Fitting a minibinder to a bacterial ASCH domain-containing protein

How can a binder cover a greasy patch that has charges right beside it? This site on a bacterial ASCH domain-containing protein mixes aromatic and aliphatic side chains with lysines and glutamates. Burying hydrocarbon is generally favorable, but taking water away from a polar group is costly unless another partner replaces it.

Target sequence: MQFTSKLRERIKNGEITTSIRIWKKPHVKSGGVYRMEEGNIVVTSIREISFEDISESLAKESGFNNIVDLVKTAKHGNGQNIYFINFFYEESDN

Starting binder, 88 residues: SIRVIKNYLFKLMDLIIAVDKVVEDPEIKKALDELLYAVIIAYQNITPGTIENLRKKINVAKPYSNESPDLREMYDEVKEAYEEMLRQ

In silico complex, binder last:
Amino acid sequence: MQFTSKLRERIKNGEITTSIRIWKKPHVKSGGVYRMEEGNIVVTSIREISFEDISESLAKESGFNNIVDLVKTAKHGNGQNIYFINFFYEESDN
Amino acid sequence: SIRVIKNYLFKLMDLIIAVDKVVEDPEIKKALDELLYAVIIAYQNITPGTIENLRKKINVAKPYSNESPDLREMYDEVKEAYEEMLRQ
Repeated sequence: MQFTSKLRERIKNGEITTSIRIWKKPHVKSGGVYRMEEGNIVVTSIREISFEDISESLAKESGFNNIVDLVKTAKHGNGQNIYFINFFYEESDN
Repeated sequence: SIRVIKNYLFKLMDLIIAVDKVVEDPEIKKALDELLYAVIIAYQNITPGTIENLRKKINVAKPYSNESPDLREMYDEVKEAYEEMLRQ
């Protein structure tokens, strides 16, 4: 599960705990653990939402300036299913 | 049908995003962002006036449709989706 570099510090400090992804099918699962830098992203839930559920407040909560920025980032390929993902960052025991 | 309209609008979003990647002029990039916003809002609340307001907006992409084979293909797909929508 990848994030842009501009979001990573805010994720590590707990400011951002949601992600919106547009995929053909889920790429992560609830309880999944995914490496990010020196720690891990721990996914707490994933659910499918409709495009109508995407709001300016959800965009800002997810670390985007506005809904246009969110959509430009979330659209990567031929996926049409919208996933709302909750997660937290966990430091690794190095 | 709503499904056909949503398919058109979703493909139009993809085309606008692809054109934005090849545009360098900041005024044109700003216009593309405003158009993308309008298409997003239209997708979220489809009305009879929605389609008419967006009817000619694909024309913003037309000058860029020949920038690459990929953009030409995307433009043609959006145009076909639009024509299918009109036959509804």

Every structure and outcome here is computed, and none comes from a measurement.

Two binder helices face the site, lying across target Phe51, Ile67, Val68 and Val71 and forming salt bridges with target Glu52, Lys72 and Lys75. Each candidate makes substitutions in the running best, initially the starting binder, and only improvements are carried forward.

Problem. Choose one predicted label for Asn7 to Asp: beneficial, detrimental or neutral.

Solution. Beneficial, and this becomes the running best. In the first helix, Asn7 only grazes target Gln80, while Asp7 has no stable partner. Binder Gln44 also loses contact with target Glu52, so the contacts do not explain the gain.

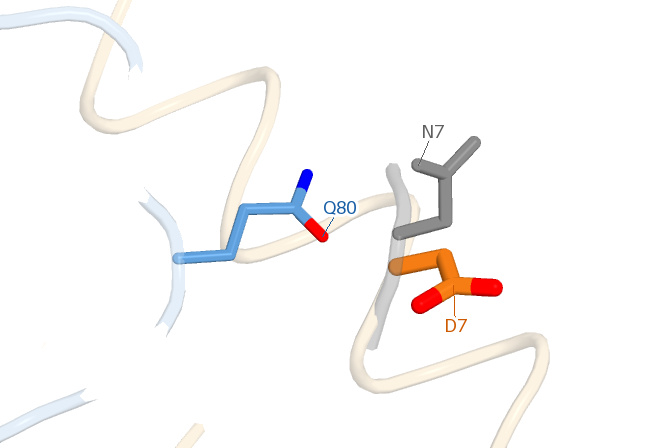
Asn7 to Asp near target Gln80, with the old side chain gray, the new one orange and target residues blue. In every panel, a dashed line is a polar contact in that particular model; the text goes by what most predictions agree on, which may be fewer bonds.

Problem. Do Met13 to Thr and Leu36 to Phe together make a better predicted binder?

Solution. No, a far worse one. Met13 in the first helix rests on target Phe51 and Lys75, and Leu36 in the second on target Val68 and Lys72. The candidate cannot be placed reliably on the target, and neither substitution can be blamed alone.

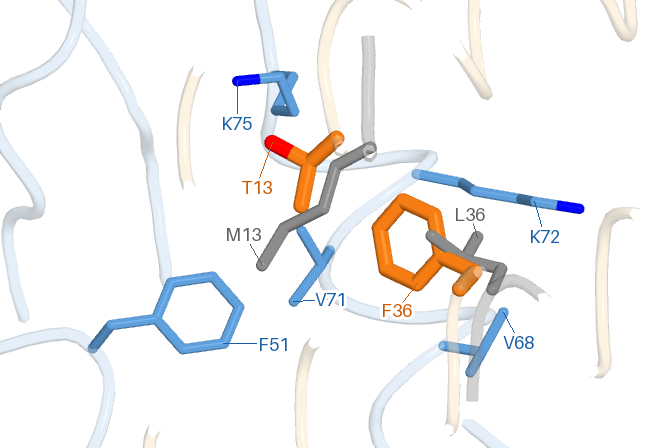
Met13 to Thr and Leu36 to Phe, with target Phe51, Val68, Lys72 and Lys75.

Problem. If Met13 were changed to Leu, would you expect a stronger or weaker binder?

Solution. Weaker, by prediction. Leucine keeps the contacts with target Phe51 and Lys75 and adds target Val71, while binder Phe10 reaches target Ile22. These contacts do not explain the loss, though a branched side chain may fit less comfortably than flexible methionine.

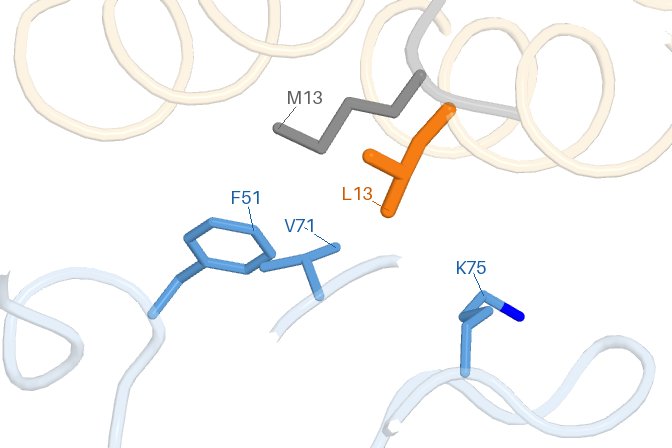
Met13 to Leu, with target Phe51, Val71 and Lys75.

Problem. Is the Phe10 to Tyr candidate expected to keep, gain or lose binding?

Solution. It is expected to keep it. Phe10, in the first helix, touches target Phe51, Lys75 and Gln80. Tyrosine retains the first two and trades the last for a hydrogen bond to target Lys75. Either ring appears to serve, and Phe10 stays.

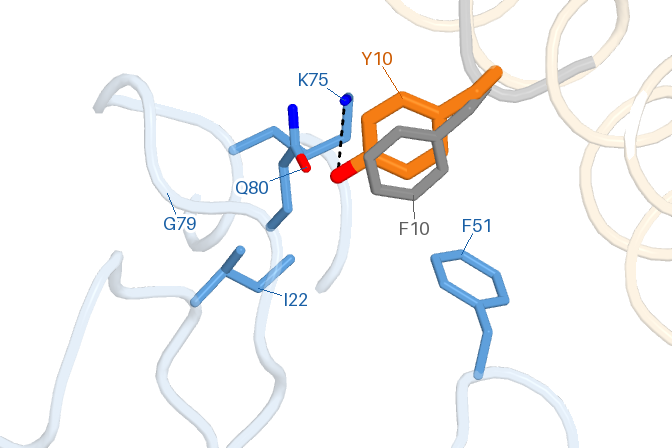
Phe10 to Tyr, with target Phe51, Lys75 and Gln80.

Problem. Does Met13 to Asp compromise predicted binding relative to the running best?

Solution. Yes, it does. Aspartate forms a salt bridge with target Lys75, and the backbone of binder Phe10 gains a hydrogen bond to that lysine. However, both binder positions lose target Phe51. The polar gains probably do not repay uncovering its ring.

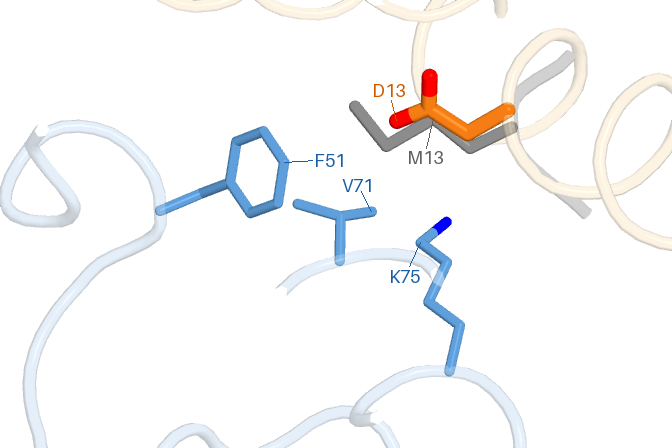
Met13 to Asp, with target Phe51, Val71 and Lys75.

Problem. Is Lys6 to Asn with Phe10 to Arg predicted to be beneficial, detrimental or neutral?

Solution. Strongly detrimental. In the first helix, position 6 loses its salt bridge to target Glu52, and Arg10 gives up target Phe51 and Lys75, keeping only Gln80. Binder Met13 and Tyr37 shed contacts too. Lost charge pairing and lost packing could both contribute.

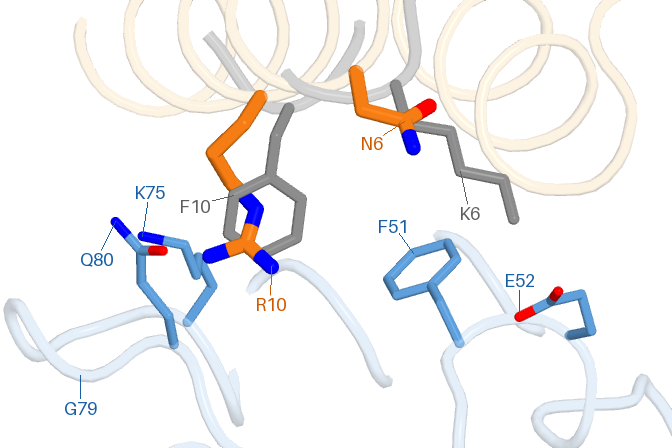
Lys6 to Asn and Phe10 to Arg, with target Phe51, Glu52, Lys75 and Gln80.

Problem. Does Asp33 to Glu make a better predicted binder?

Solution. No, a worse one. From the second helix, both acids pair with target Lys72, but only aspartate also sits against target Val68. With the charge unchanged, glutamate's extra methylene seems to spoil the fit.

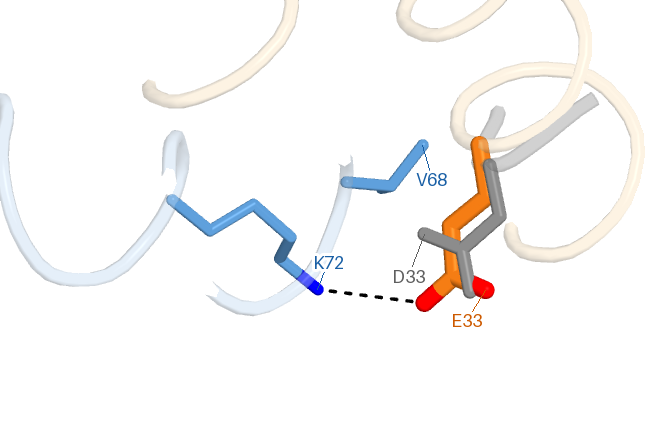
Asp33 to Glu, with target Val68 and Lys72.

Problem. If Leu36 became Ile, would the modelled binder be stronger or weaker?

Solution. Neither; it is comparable, and Leu36 stays. Both isomers meet target Val68 and Lys72, suggesting that either supplies adequate hydrocarbon. Binder Asp20 gains packing against target Lys72 without evident benefit.

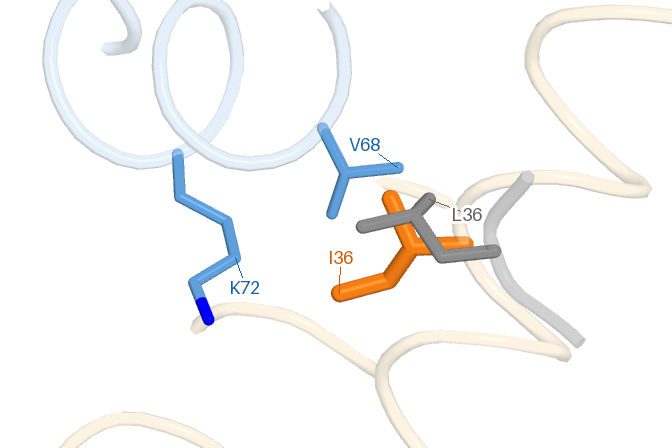
Leu36 to Ile, with target Val68 and Lys72.

Problem. Would you expect Met13 to Ile to keep, gain or lose binding?

Solution. A loss is predicted. Isoleucine holds target Phe51 but no longer reaches Lys75. Binder Asp7 gains a hydrogen bond to target Gln80, while binder Lys6 loses its salt bridge. As with leucine, branching may suit this space poorly.

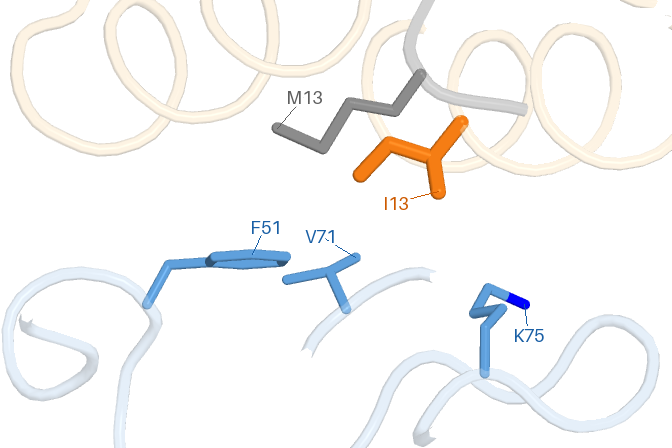
Met13 to Ile, with target Phe51, Val71 and Lys75.

Problem. Does Gln44 to Leu compromise computed binding?

Solution. Yes, severely. Gln44, in the second helix, hydrogen-bonds to the backbone of target Phe51 and Ile54. Leucine lies against target Phe51 and Glu52 but cannot make those bonds, probably leaving backbone polar groups without a partner.

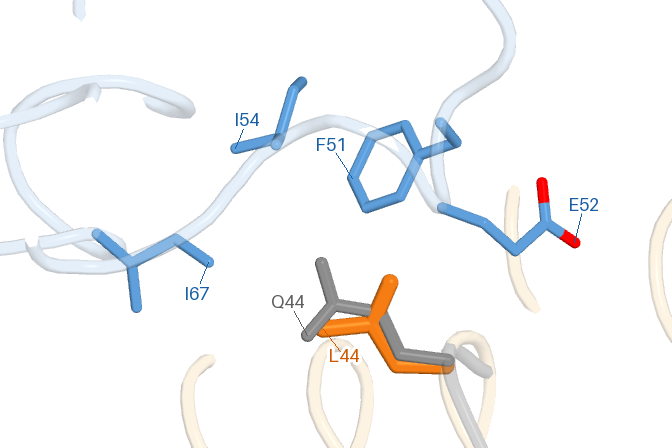
Gln44 to Leu, with target Phe51, Glu52 and Ile54.

Problem. Choose a predicted label for Lys6 to Arg with Phe10 to Met: beneficial, detrimental or neutral.

Solution. Detrimental. Arginine preserves the salt bridge to target Glu52, but Met10 touches only target Lys75, and binder Ile40 also loses target Phe51. Poorer coverage of that ring is a plausible cause, although the two substitutions are not tested separately.

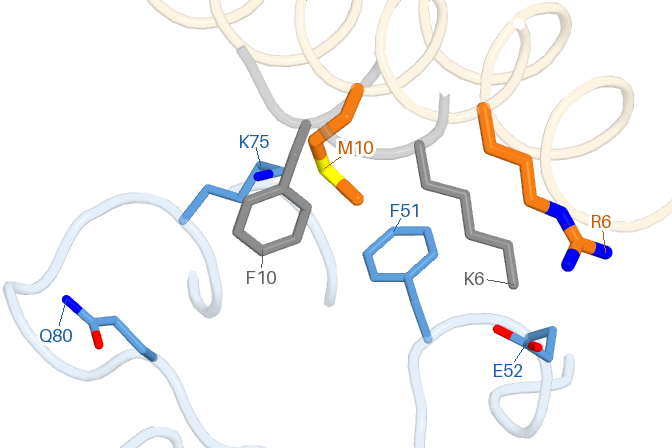
Lys6 to Arg and Phe10 to Met, with target Phe51, Glu52, Lys75 and Gln80.

Problem. Is Gln44 to Ile predicted to make a better binder?

Solution. No, a much worse one. Isoleucine contacts target Phe51 and Glu52 but forfeits the backbone hydrogen bonds, and binder Lys6, Tyr37 and Ile40 lose contacts as well. Two hydrocarbon shapes faring alike point to the missing amide.

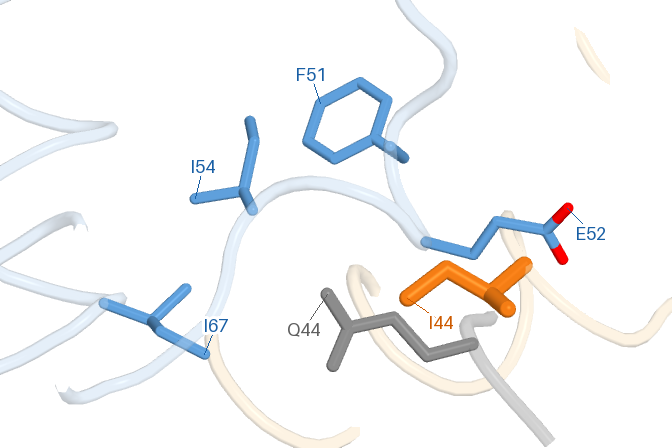
Gln44 to Ile, with target Phe51, Glu52 and Ile54.

Problem. With Tyr43 to Leu and Asn66 to Pro, would you expect stronger or weaker binding?

Solution. Stronger binding is predicted, and both join Asp7 in the running best. In the second helix, Leu43 meets target Phe51 as tyrosine did. Binder position 66, in a loop, has no lasting target contact before or after. Binder Met13 gains target Val71 and binder Gln44 regains target Glu52, while binder Lys6, Ile17 and Tyr37 lose contacts. Leucine may fit better, or proline may stiffen the loop; neither can take sole credit.

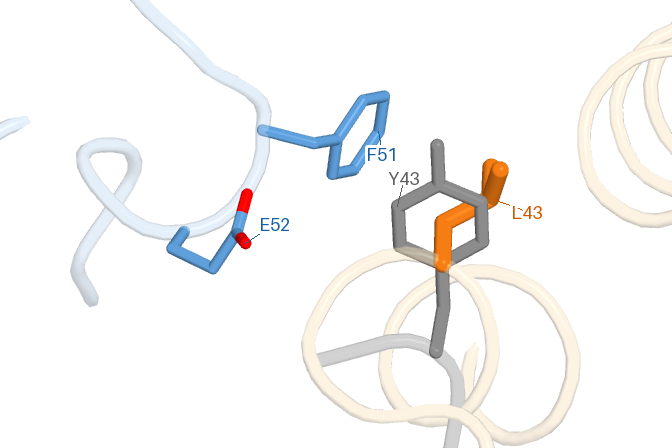
Tyr43 to Leu, with target Phe51 and Glu52.

Problem. Is Asp14 to Trp expected to keep, gain or lose binding?

Solution. It is expected to keep it, so Asp14 stays. This first-helix position exchanges a salt bridge with target Lys75 for packing against target Lys75 and Asn78. The broad indole ring may make up for the lost charge pair.

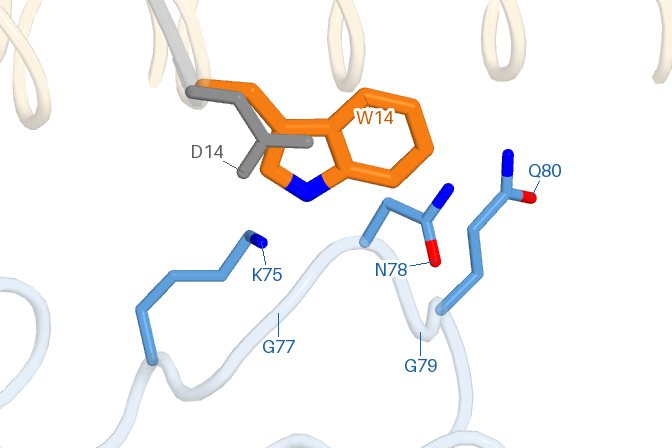
Asp14 to Trp, with target Lys75 and Asn78.

Problem. Do Asp20 to Phe and Ile40 to Lys compromise predicted binding?

Solution. Yes, greatly. In the first helix, Phe20 touches target Lys72 but cannot form aspartate's salt bridge. In the second, Ile40 covers target Phe51, Ile67, Val68 and Val71, whereas Lys40 abandons both valines and hydrogen-bonds to the backbone of target Phe51. The binder shifts, and its Gln44 loses its backbone bonds. A charge in the greasy patch is probably costly, but either substitution could contribute.

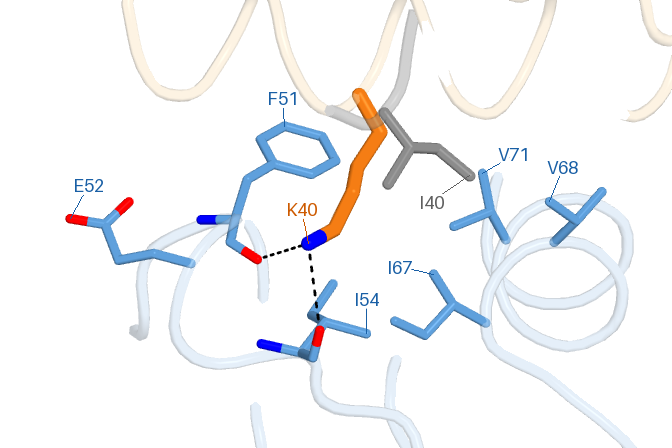
Ile40 to Lys, with target Phe51, Ile67, Val68 and Val71.

Problem. Is Asp14 to Asn with Gln44 to Leu predicted to be beneficial, detrimental or neutral?

Solution. Highly detrimental. Asn14 replaces the salt bridge to target Lys75 with a hydrogen bond, and Leu44 again lacks the bonds to the target backbone. Binder Phe10 also loses target Phe51. Leu44 alone causes a large drop in an earlier candidate, so it is the likelier cause.

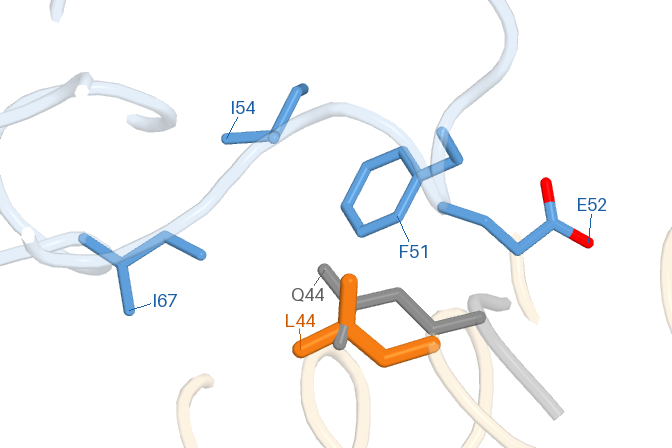
Gln44 to Leu, with target Phe51, Glu52 and Ile54.

Problem. Does Ile40 to Trp make a better modelled binder?

Solution. No, a worse one. Tryptophan gains target Ile54 but loses Val68. Binder Met13 leaves target Phe51, and binder Gln44 loses its hydrogen bonds to the target backbone, suggesting that the large ring crowds its neighbors.

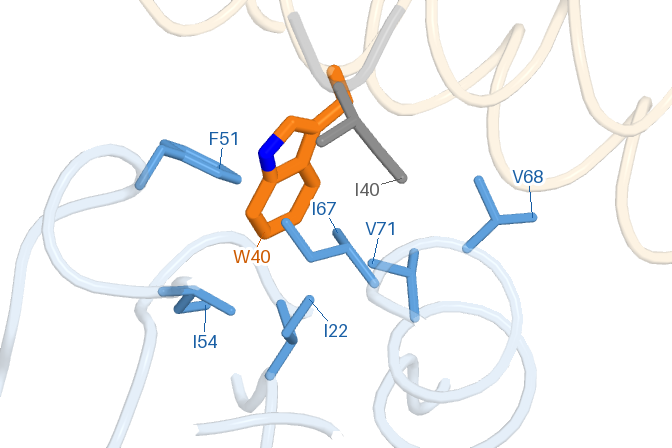
Ile40 to Trp, with target Phe51, Ile54, Ile67, Val68 and Val71.

The best design overall carries Asn7 to Asp, Tyr43 to Leu and Asn66 to Pro. It is predicted to bind better than the start, with a confidently modelled interface in which binder Asp7 hydrogen-bonds to target Gln80.

Final sequence: SIRVIKDYLFKLMDLIIAVDKVVEDPEIKKALDELLYAVIIALQNITPGTIENLRKKINVAKPYSPESPDLREMYDEVKEAYEEMLRQ

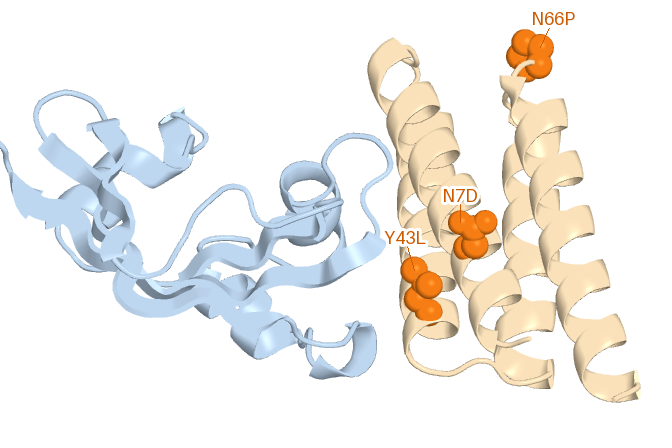
The final complex, with the target pale blue, the binder pale orange and side chains that differ from the start as orange spheres.

The predictions favor a fitted hydrophobic cover over target Phe51, Ile67, Val68 and Val71. On the binder, that means an aromatic ring at 10, flexible methionine at 13, leucine or isoleucine at 36 and isoleucine at 40. Leu43 is supported only together with Pro66.

Around this cover, they favor binder Gln44 bonding to the target backbone, a short acid at 33 pairing with target Lys72, and Asp7, whose role is less clear. Binder Asp20 also pairs with target Lys72 but is never tested alone, while position 14 accepts either aspartate or tryptophan. The predictions disfavor hydrocarbon at 44, branching at 13, excess bulk at 40, and designs that put charge in place of the side chains covering target Phe51.